# Editing a nanobody against an archaeal HIT domain-containing protein

Target, a HIT domain-containing protein from an archaeon: MSDDCVFCKIVKGEIPAEVFLANDEFIVILDANPKVEGHMLVIPKEHYDNFMDLPSGMYEKFLSTAKDAIEKLGVKDFNLIVNNGKDAGQVVGHLHLHILPRKDGDGFEIGA

Starting nanobody, numbered sequentially like the target: EVQLVESGGGLVQAGGSLRLSCVASGITVSTSYLAWYRQPPGNERDWVATIILRATYYADSVKGRFTVSRDNAKNTLYLQMNSLEPEDTATYYCWDNYDKIWGQGTLVTVSS

The predicted pose of the binder on its target:
Amino acid sequence: MSDDCVFCKIVKGEIPAEVFLANDEFIVILDANPKVEGHMLVIPKEHYDNFMDLPSGMYEKFLSTAKDAIEKLGVKDFNLIVNNGKDAGQVVGHLHLHILPRKDGDGFEIGA
Amino acid sequence: EVQLVESGGGLVQAGGSLRLSCVASGITVSTSYLAWYRQPPGNERDWVATIILRATYYADSVKGRFTVSRDNAKNTLYLQMNSLEPEDTATYYCWDNYDKIWGQGTLVTVSS
């Protein structure tokens, strides 16, 4: 069963998702469990378990894809978060970067 | 130790309903990535439904007929199966995606 990952199913088109943008290596989708308005995920199309598994040549494209999404959103204030590992709050075991647009009074606090 | 125990399977007539339970220990159901899979006799294990926090996803073959839900107080995942068809006959498994743990399964037989 190679289809046990929700993000892999989304990339394959087996589960519908609202795709905000995409390139050859990554997609950007709206988070189904948004923490803030406009919460997006940058997801590699290939399955990598976590941040440490990404091929060394792809880190620049990972972050530049996030930048492209932020420019398209038109937001100035944001967090970029990777939760790496179960103890850091990674729920889906497929690498993803959270884009969290921020507004005064939005009620979201980064952990601590 | 993570443990998943399914129950609620049995023999049911086509058109009937059945609710499966998956009692979890060693994880917190409300913050987990959990899924139901099924294995029809003589076939591969097929994805049925997934719940990640508040987001739910369904295979096309069960969409509209099956509903996944949680009872956080009982640390239990449910699968409500309505309008059952003979092709729904399978052993149903609960799956903890992050820890890669299967339950033992519960058999559902749908007779025509």

All structures and binding effects here were computed, not measured, and reflect how a structure prediction model judged each interface.

## Round 1: I52->V and A55->V

Both edits fell in the nanobody's CDR2. I52 packed against the target's V6 and V92, and both I52 and A55 made backbone hydrogen bonds to target N33.

The predicted effect was strongly negative, and the starting design was kept. The model could not place the variant reliably. Valine's branched side chain may have crowded position 55, but the pair of edits left the cause open.

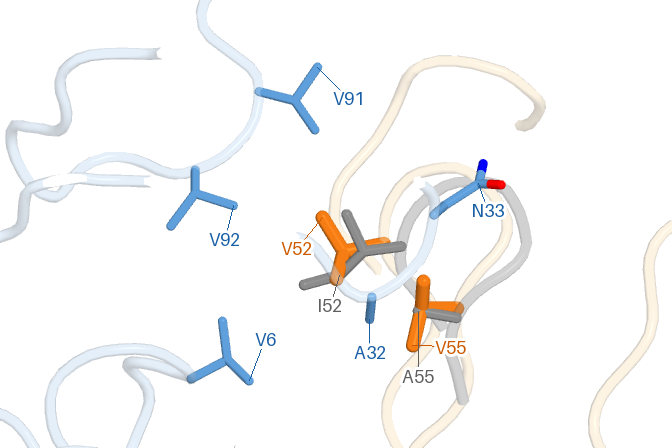
I52->V and A55->V near target V6, N33 and V92, with old side chains in gray, new ones in orange and target residues in blue. Each close-up shows one of several predicted models, with close polar atoms joined by dashes; the text goes by what most predictions agree on, which may be fewer bonds.

## Round 2: Y33->E and Y98->F

In CDR1, Y33 hydrogen-bonded to the backbone of target D4 and V6 and lay against V6, V91 and V92. In CDR3, Y98 bonded to the backbone of target K86 and packed on K86, Q90 and G93.

Together the edits had a positive predicted effect, giving a new best design so far. E33 kept the bond to V6 and rested on C5 and V6. F98, lacking a hydroxyl, lost its hydrogen bond but added contact with G85.

Elsewhere, the nanobody's Y37 left target D4 and bonded to K9, W95 met D3, and N97 moved its bond from D4 to D3. A better fit around the target's N-terminus may explain the gain, though neither edit could be credited alone.

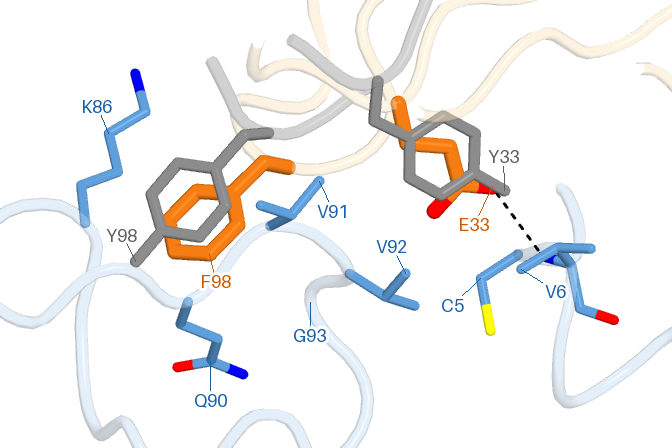
Y33->E and Y98->F with target C5, V6, K86, Q90 and G93.

## Round 3: S32->A and D99->W

S32 in CDR1 only grazed target V91, while D99 in CDR3 formed a salt bridge with target K86.

The predicted effect was negative, so both edits were dropped. A32 brushed K86 and V91, and W99 lay against K86 with no charge to pair with it. The nanobody's T31 gained a backbone bond to K86, but N97 lost its bond to D3. The missing salt bridge was a plausible cause.

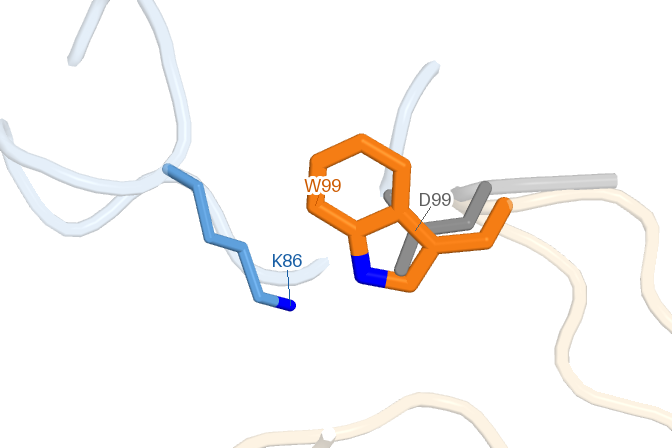
D99->W beside target K86.

## Round 4: I27->F

I27, in CDR1, made only faint contact with target K86.

This edit was predicted to have a negative effect and was discarded. F27 remained just as peripheral, so the contacts did not explain the decline.

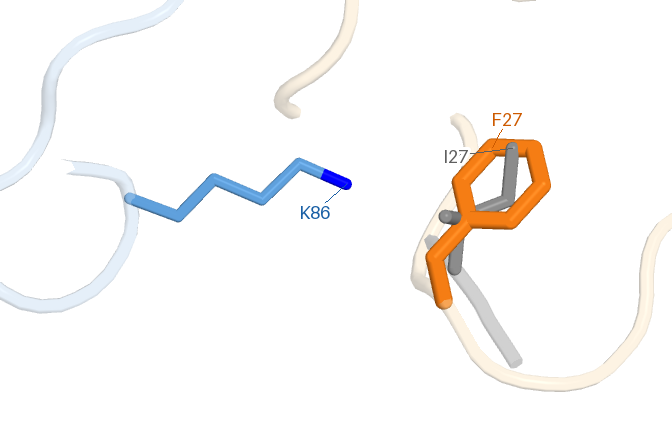
I27->F near target K86.

## Round 5: Y57->W and D99->E

Y57 in CDR2 covered the target's hydrophobic V6 and I15, and D99 paired with target K86.

The pair's predicted effect was negative, and the round 2 design stood. W57 extended its contacts to target A32 and E99 retained the salt bridge, but the nanobody's I52 lost contact with V92. Either larger side chain might have shifted the fit.

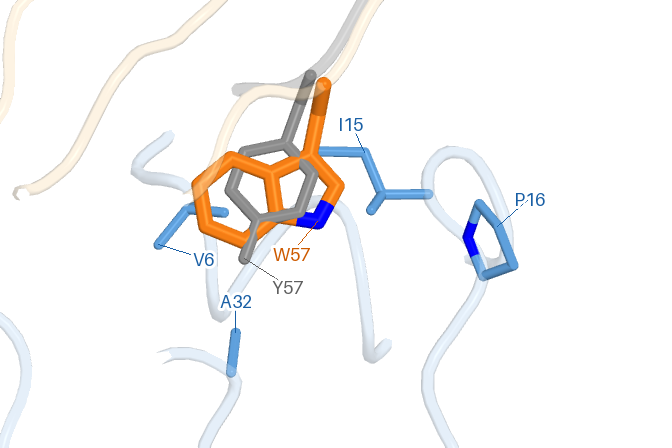
Y57->W with target V6, I15, P16 and A32.

## Round 6: Y57->W

The same replacement of Y57, which sat on target V6 and I15, was now made alone.

The predicted effect was neutral, and the tyrosine stayed. W57 again reached A32, and the nanobody's F98 picked up target V92, without evident benefit. This pointed to D99->E, alone or in combination, as the problem in round 5. Side-chain length may matter opposite K86, as well as charge.

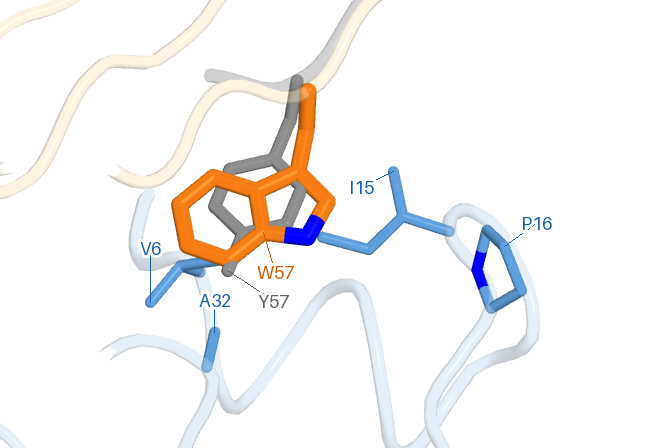
Y57->W beside target V6, I15 and A32.

## Round 7: L53->H and A55->H

In CDR2, L53 packed against target N33, while A55 lightly touched target A32 and N33.

A strongly negative predicted effect ruled the pair out. No dependable binding pose emerged. Two polar rings may have been hard to accommodate beside N33, particularly where there had been only alanine's methyl group.

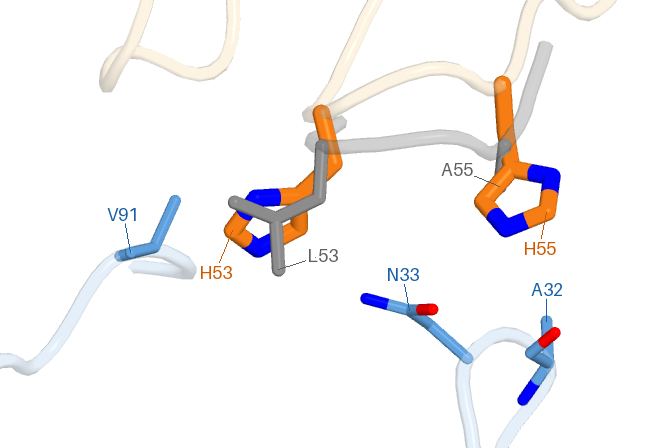
L53->H and A55->H near target A32, N33 and V91.

## Round 8: I52->L and Y57->I

These CDR2 residues shared a hydrophobic patch on the target, with I52 touching V6 and V92 and Y57 touching V6 and I15.

The predicted effect was strongly negative, and neither edit was kept. The model found no convincing pose. Both replacements were hydrophobic, which suggested that shape mattered too: leucine branches differently from isoleucine, and isoleucine lacks tyrosine's broad ring.

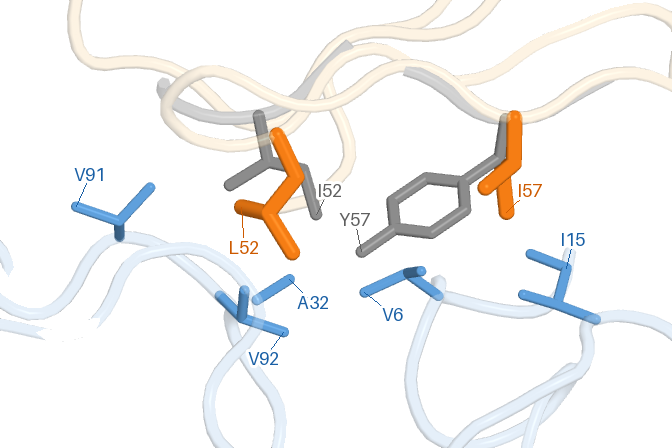
I52->L and Y57->I, overlaid on the earlier design's pose, with target V6, I15 and V92.

## Round 9: L53->I and F98->Y

L53 rested on target N33, and F98 lay along target G85, K86, Q90 and G93.

Here the predicted effect was positive, and the variant became the best design so far. I53 still packed on N33. The restored Y98 no longer packed on G85 but regained its hydrogen bond to the K86 backbone. That bond may have helped, although its contribution could not be separated from that of I53.

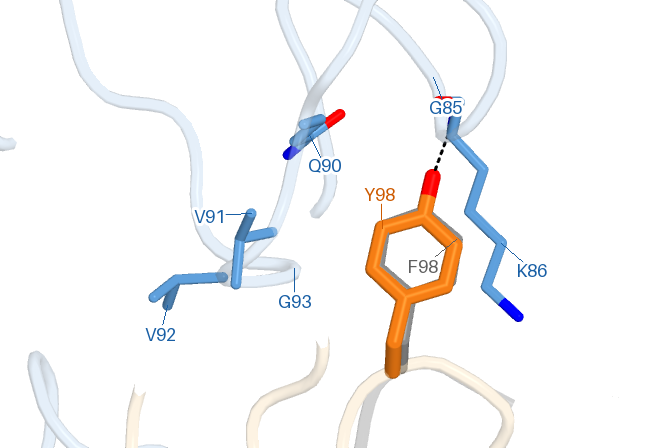
F98->Y with target G85, K86, Q90 and G93.

## Round 10: I52->V

I52 contacted target V6 and V92 and made a backbone hydrogen bond to target N33.

Shortening it had a positive predicted effect, and V52 was carried forward. The contacts were unchanged and offered no direct explanation, though a side chain one carbon smaller may have fitted more comfortably between the target's valines. The result also cast suspicion on A55->V in round 1, although the background had since changed.

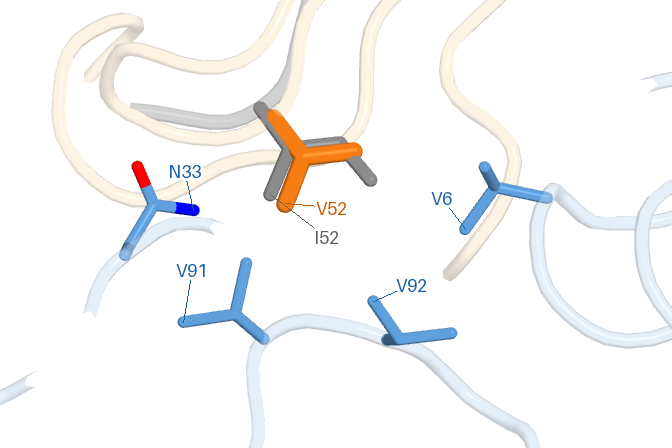
I52->V with target V6, N33, V91 and V92.

## Round 11: Y57->A and Y98->F

Y57 covered target V6 and I15, while Y98 packed on target K86, Q90 and G93 and bonded to the K86 backbone.

The effect was predicted to be strongly negative, leaving the round 10 design in place. No reliable pose was obtained. Because F98 had been tolerated earlier, the likelier cause was removal of the ring at position 57, which round 8 had also removed.

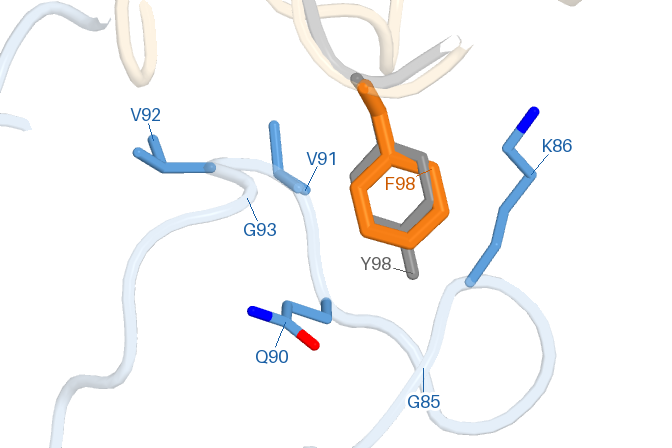
Y98->F, overlaid on the earlier design's pose, with target K86, Q90 and G93.

## Round 12: I53->R

I53 in CDR2 packed against target N33.

Arginine's predicted effect was negative, so isoleucine was retained. R53 still touched N33, but the nanobody's framework residue W47 lost contact with target E14. The long, charged side chain gained no salt bridge and may have disturbed the overall fit.

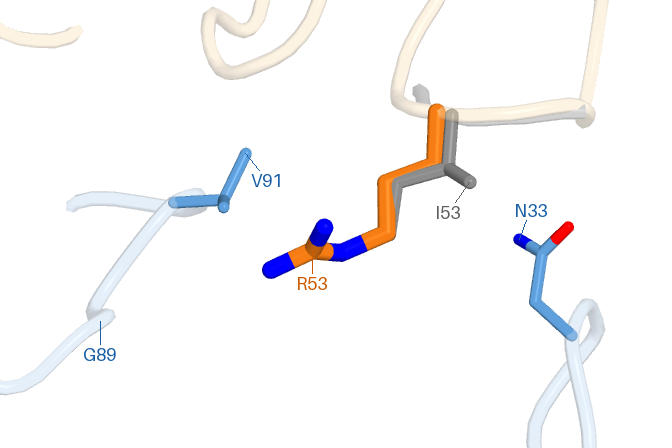
I53->R with target N33, G89 and V91.

## Round 13: V52->I and A55->G

V52 sat against target V6 and V92, and both V52 and A55 made backbone bonds to target N33.

The predicted effect was strongly negative, with no trustworthy pose, and the edits were rejected. This variant was simply the round 9 design plus A55->G, which singled out the glycine as the reason the pose was lost. Added flexibility may have unsettled the backbone that bonded to N33. With the earlier valine and histidine variants, this suggested little room for either more or less than alanine.

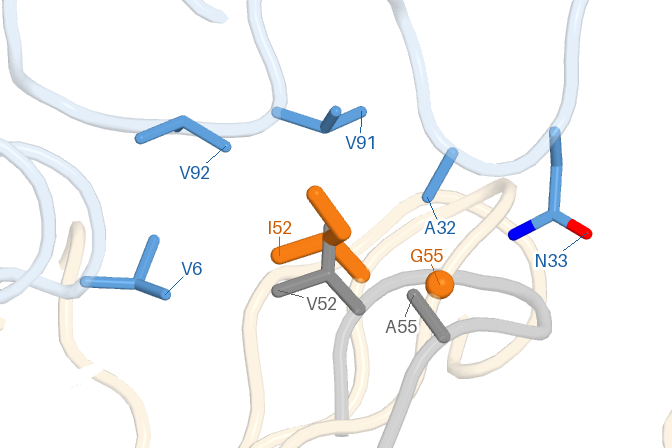
V52->I and A55->G near target V6, A32, N33 and V92.

## Round 14: N97->H

N97 in CDR3 hydrogen-bonded to the backbone of target D3 and packed on target C5.

The edit was set aside after a negative predicted effect. H97 still touched C5, but its hydrogen bond moved to the C5 backbone. The smaller asparagine may have been better shaped to hold the target's N-terminal segment through D3.

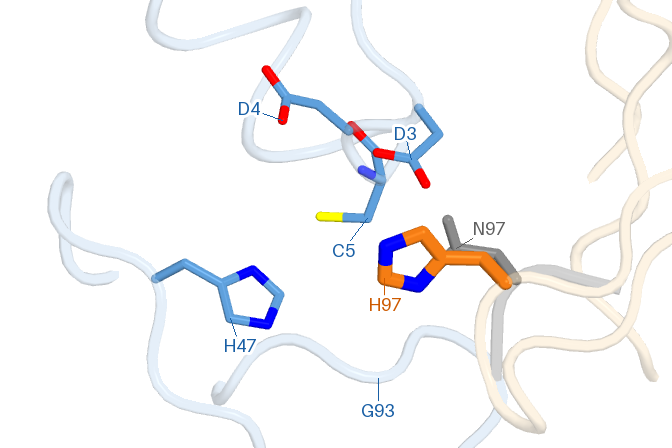
N97->H with target D3, D4 and C5.

## Round 15: S32->L and V52->T

S32 skimmed target V91, while V52 packed on target V6 and V92 and bonded through its backbone to N33.

For this pair the predicted effect was strongly negative, and the best design so far was unchanged. The model could not settle on a pose. Threonine resembles valine in shape but would put a hydroxyl against a hydrophobic patch, and leucine might have crowded position 32. Either could have been responsible.

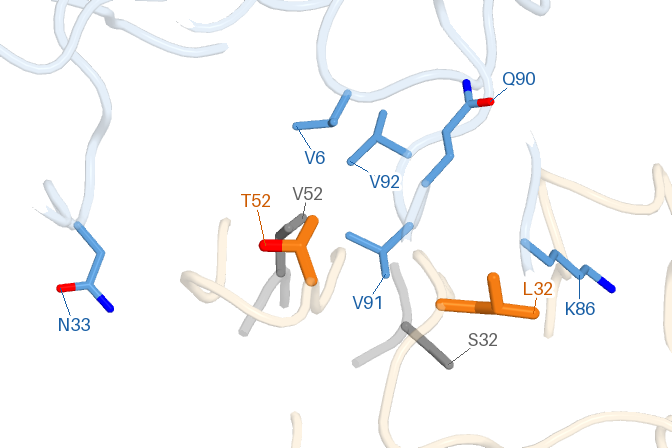
S32->L and V52->T near target V6, N33, V91 and V92.

## Round 16: R54->E and Y98->D

R54 in CDR2 made a backbone hydrogen bond to target N33. Y98 bonded to the backbone of target K86 and lay against K86, Q90 and G93.

The predicted effect was strongly negative, so neither edit was adopted. The binding pose was again uncertain. Aspartate could not supply the aromatic surface shared by tyrosine and phenylalanine, and the added negative charge may have suited this acidic target poorly.

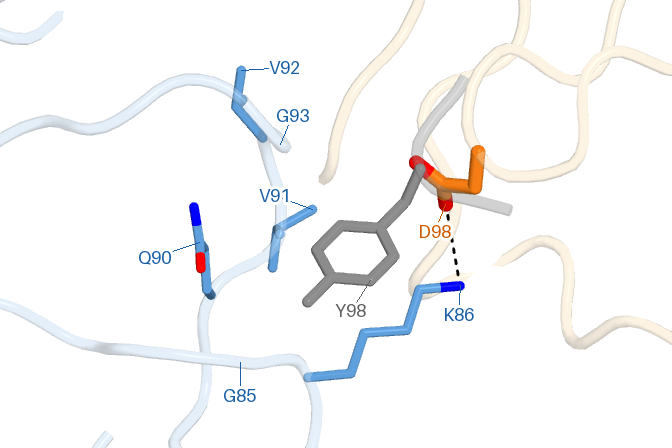
Y98->D with target G85, K86, Q90 and G93.

## The resulting design

The best design overall came from round 10 and carried Y33->E, I52->V and L53->I, with position 98 back to tyrosine. Its interface was modelled with confidence, and its predicted binding was far better than that of the starting nanobody.

Final nanobody: EVQLVESGGGLVQAGGSLRLSCVASGITVSTSELAWYRQPPGNERDWVATIVIRATYYADSVKGRFTVSRDNAKNTLYLQMNSLEPEDTATYYCWDNYDKIWGQGTLVTVSS

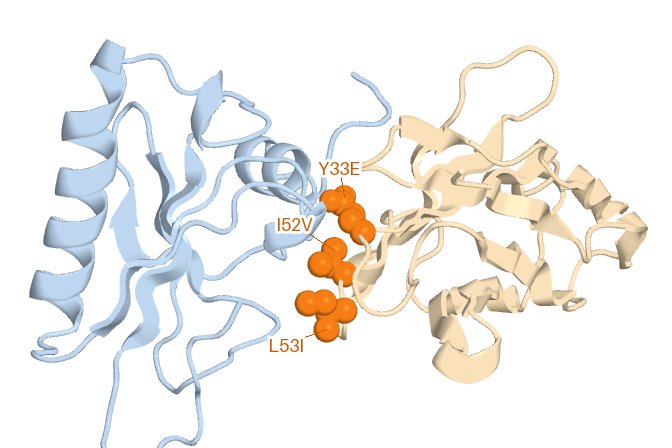
The final complex, with the target in pale blue, the nanobody in pale orange and side chains that differ from the start as orange spheres.

## What the target wants from a binder

At the target's V6, I15 and V92, the predictions favored a compact hydrophobic residue at nanobody position 52, preferably valine, and an aromatic ring at 57, where tyrosine and tryptophan did about equally well. At target N33, they favored backbone hydrogen bonds from positions 52, 54 and 55, with alanine at 55 and an aliphatic residue such as isoleucine at 53.

Around target K86, the preferred arrangement was tyrosine at 98 for packing and a hydrogen bond, and aspartate at 99 for a salt bridge. Toward the target's N-terminus, the best design used E33 against C5 and V6, and N97 against D3 and C5. Its Y37, W47, W95 and W102 supplied further contacts, but these positions were never varied.

The predictions argued against glycine at 55, arginine at 53, histidine at 97 and phenylalanine at 27. On the less direct evidence of paired edits, they also discouraged bulk at 55, a polar residue at 52, loss of the ring at 57 or 98, and replacement of D99.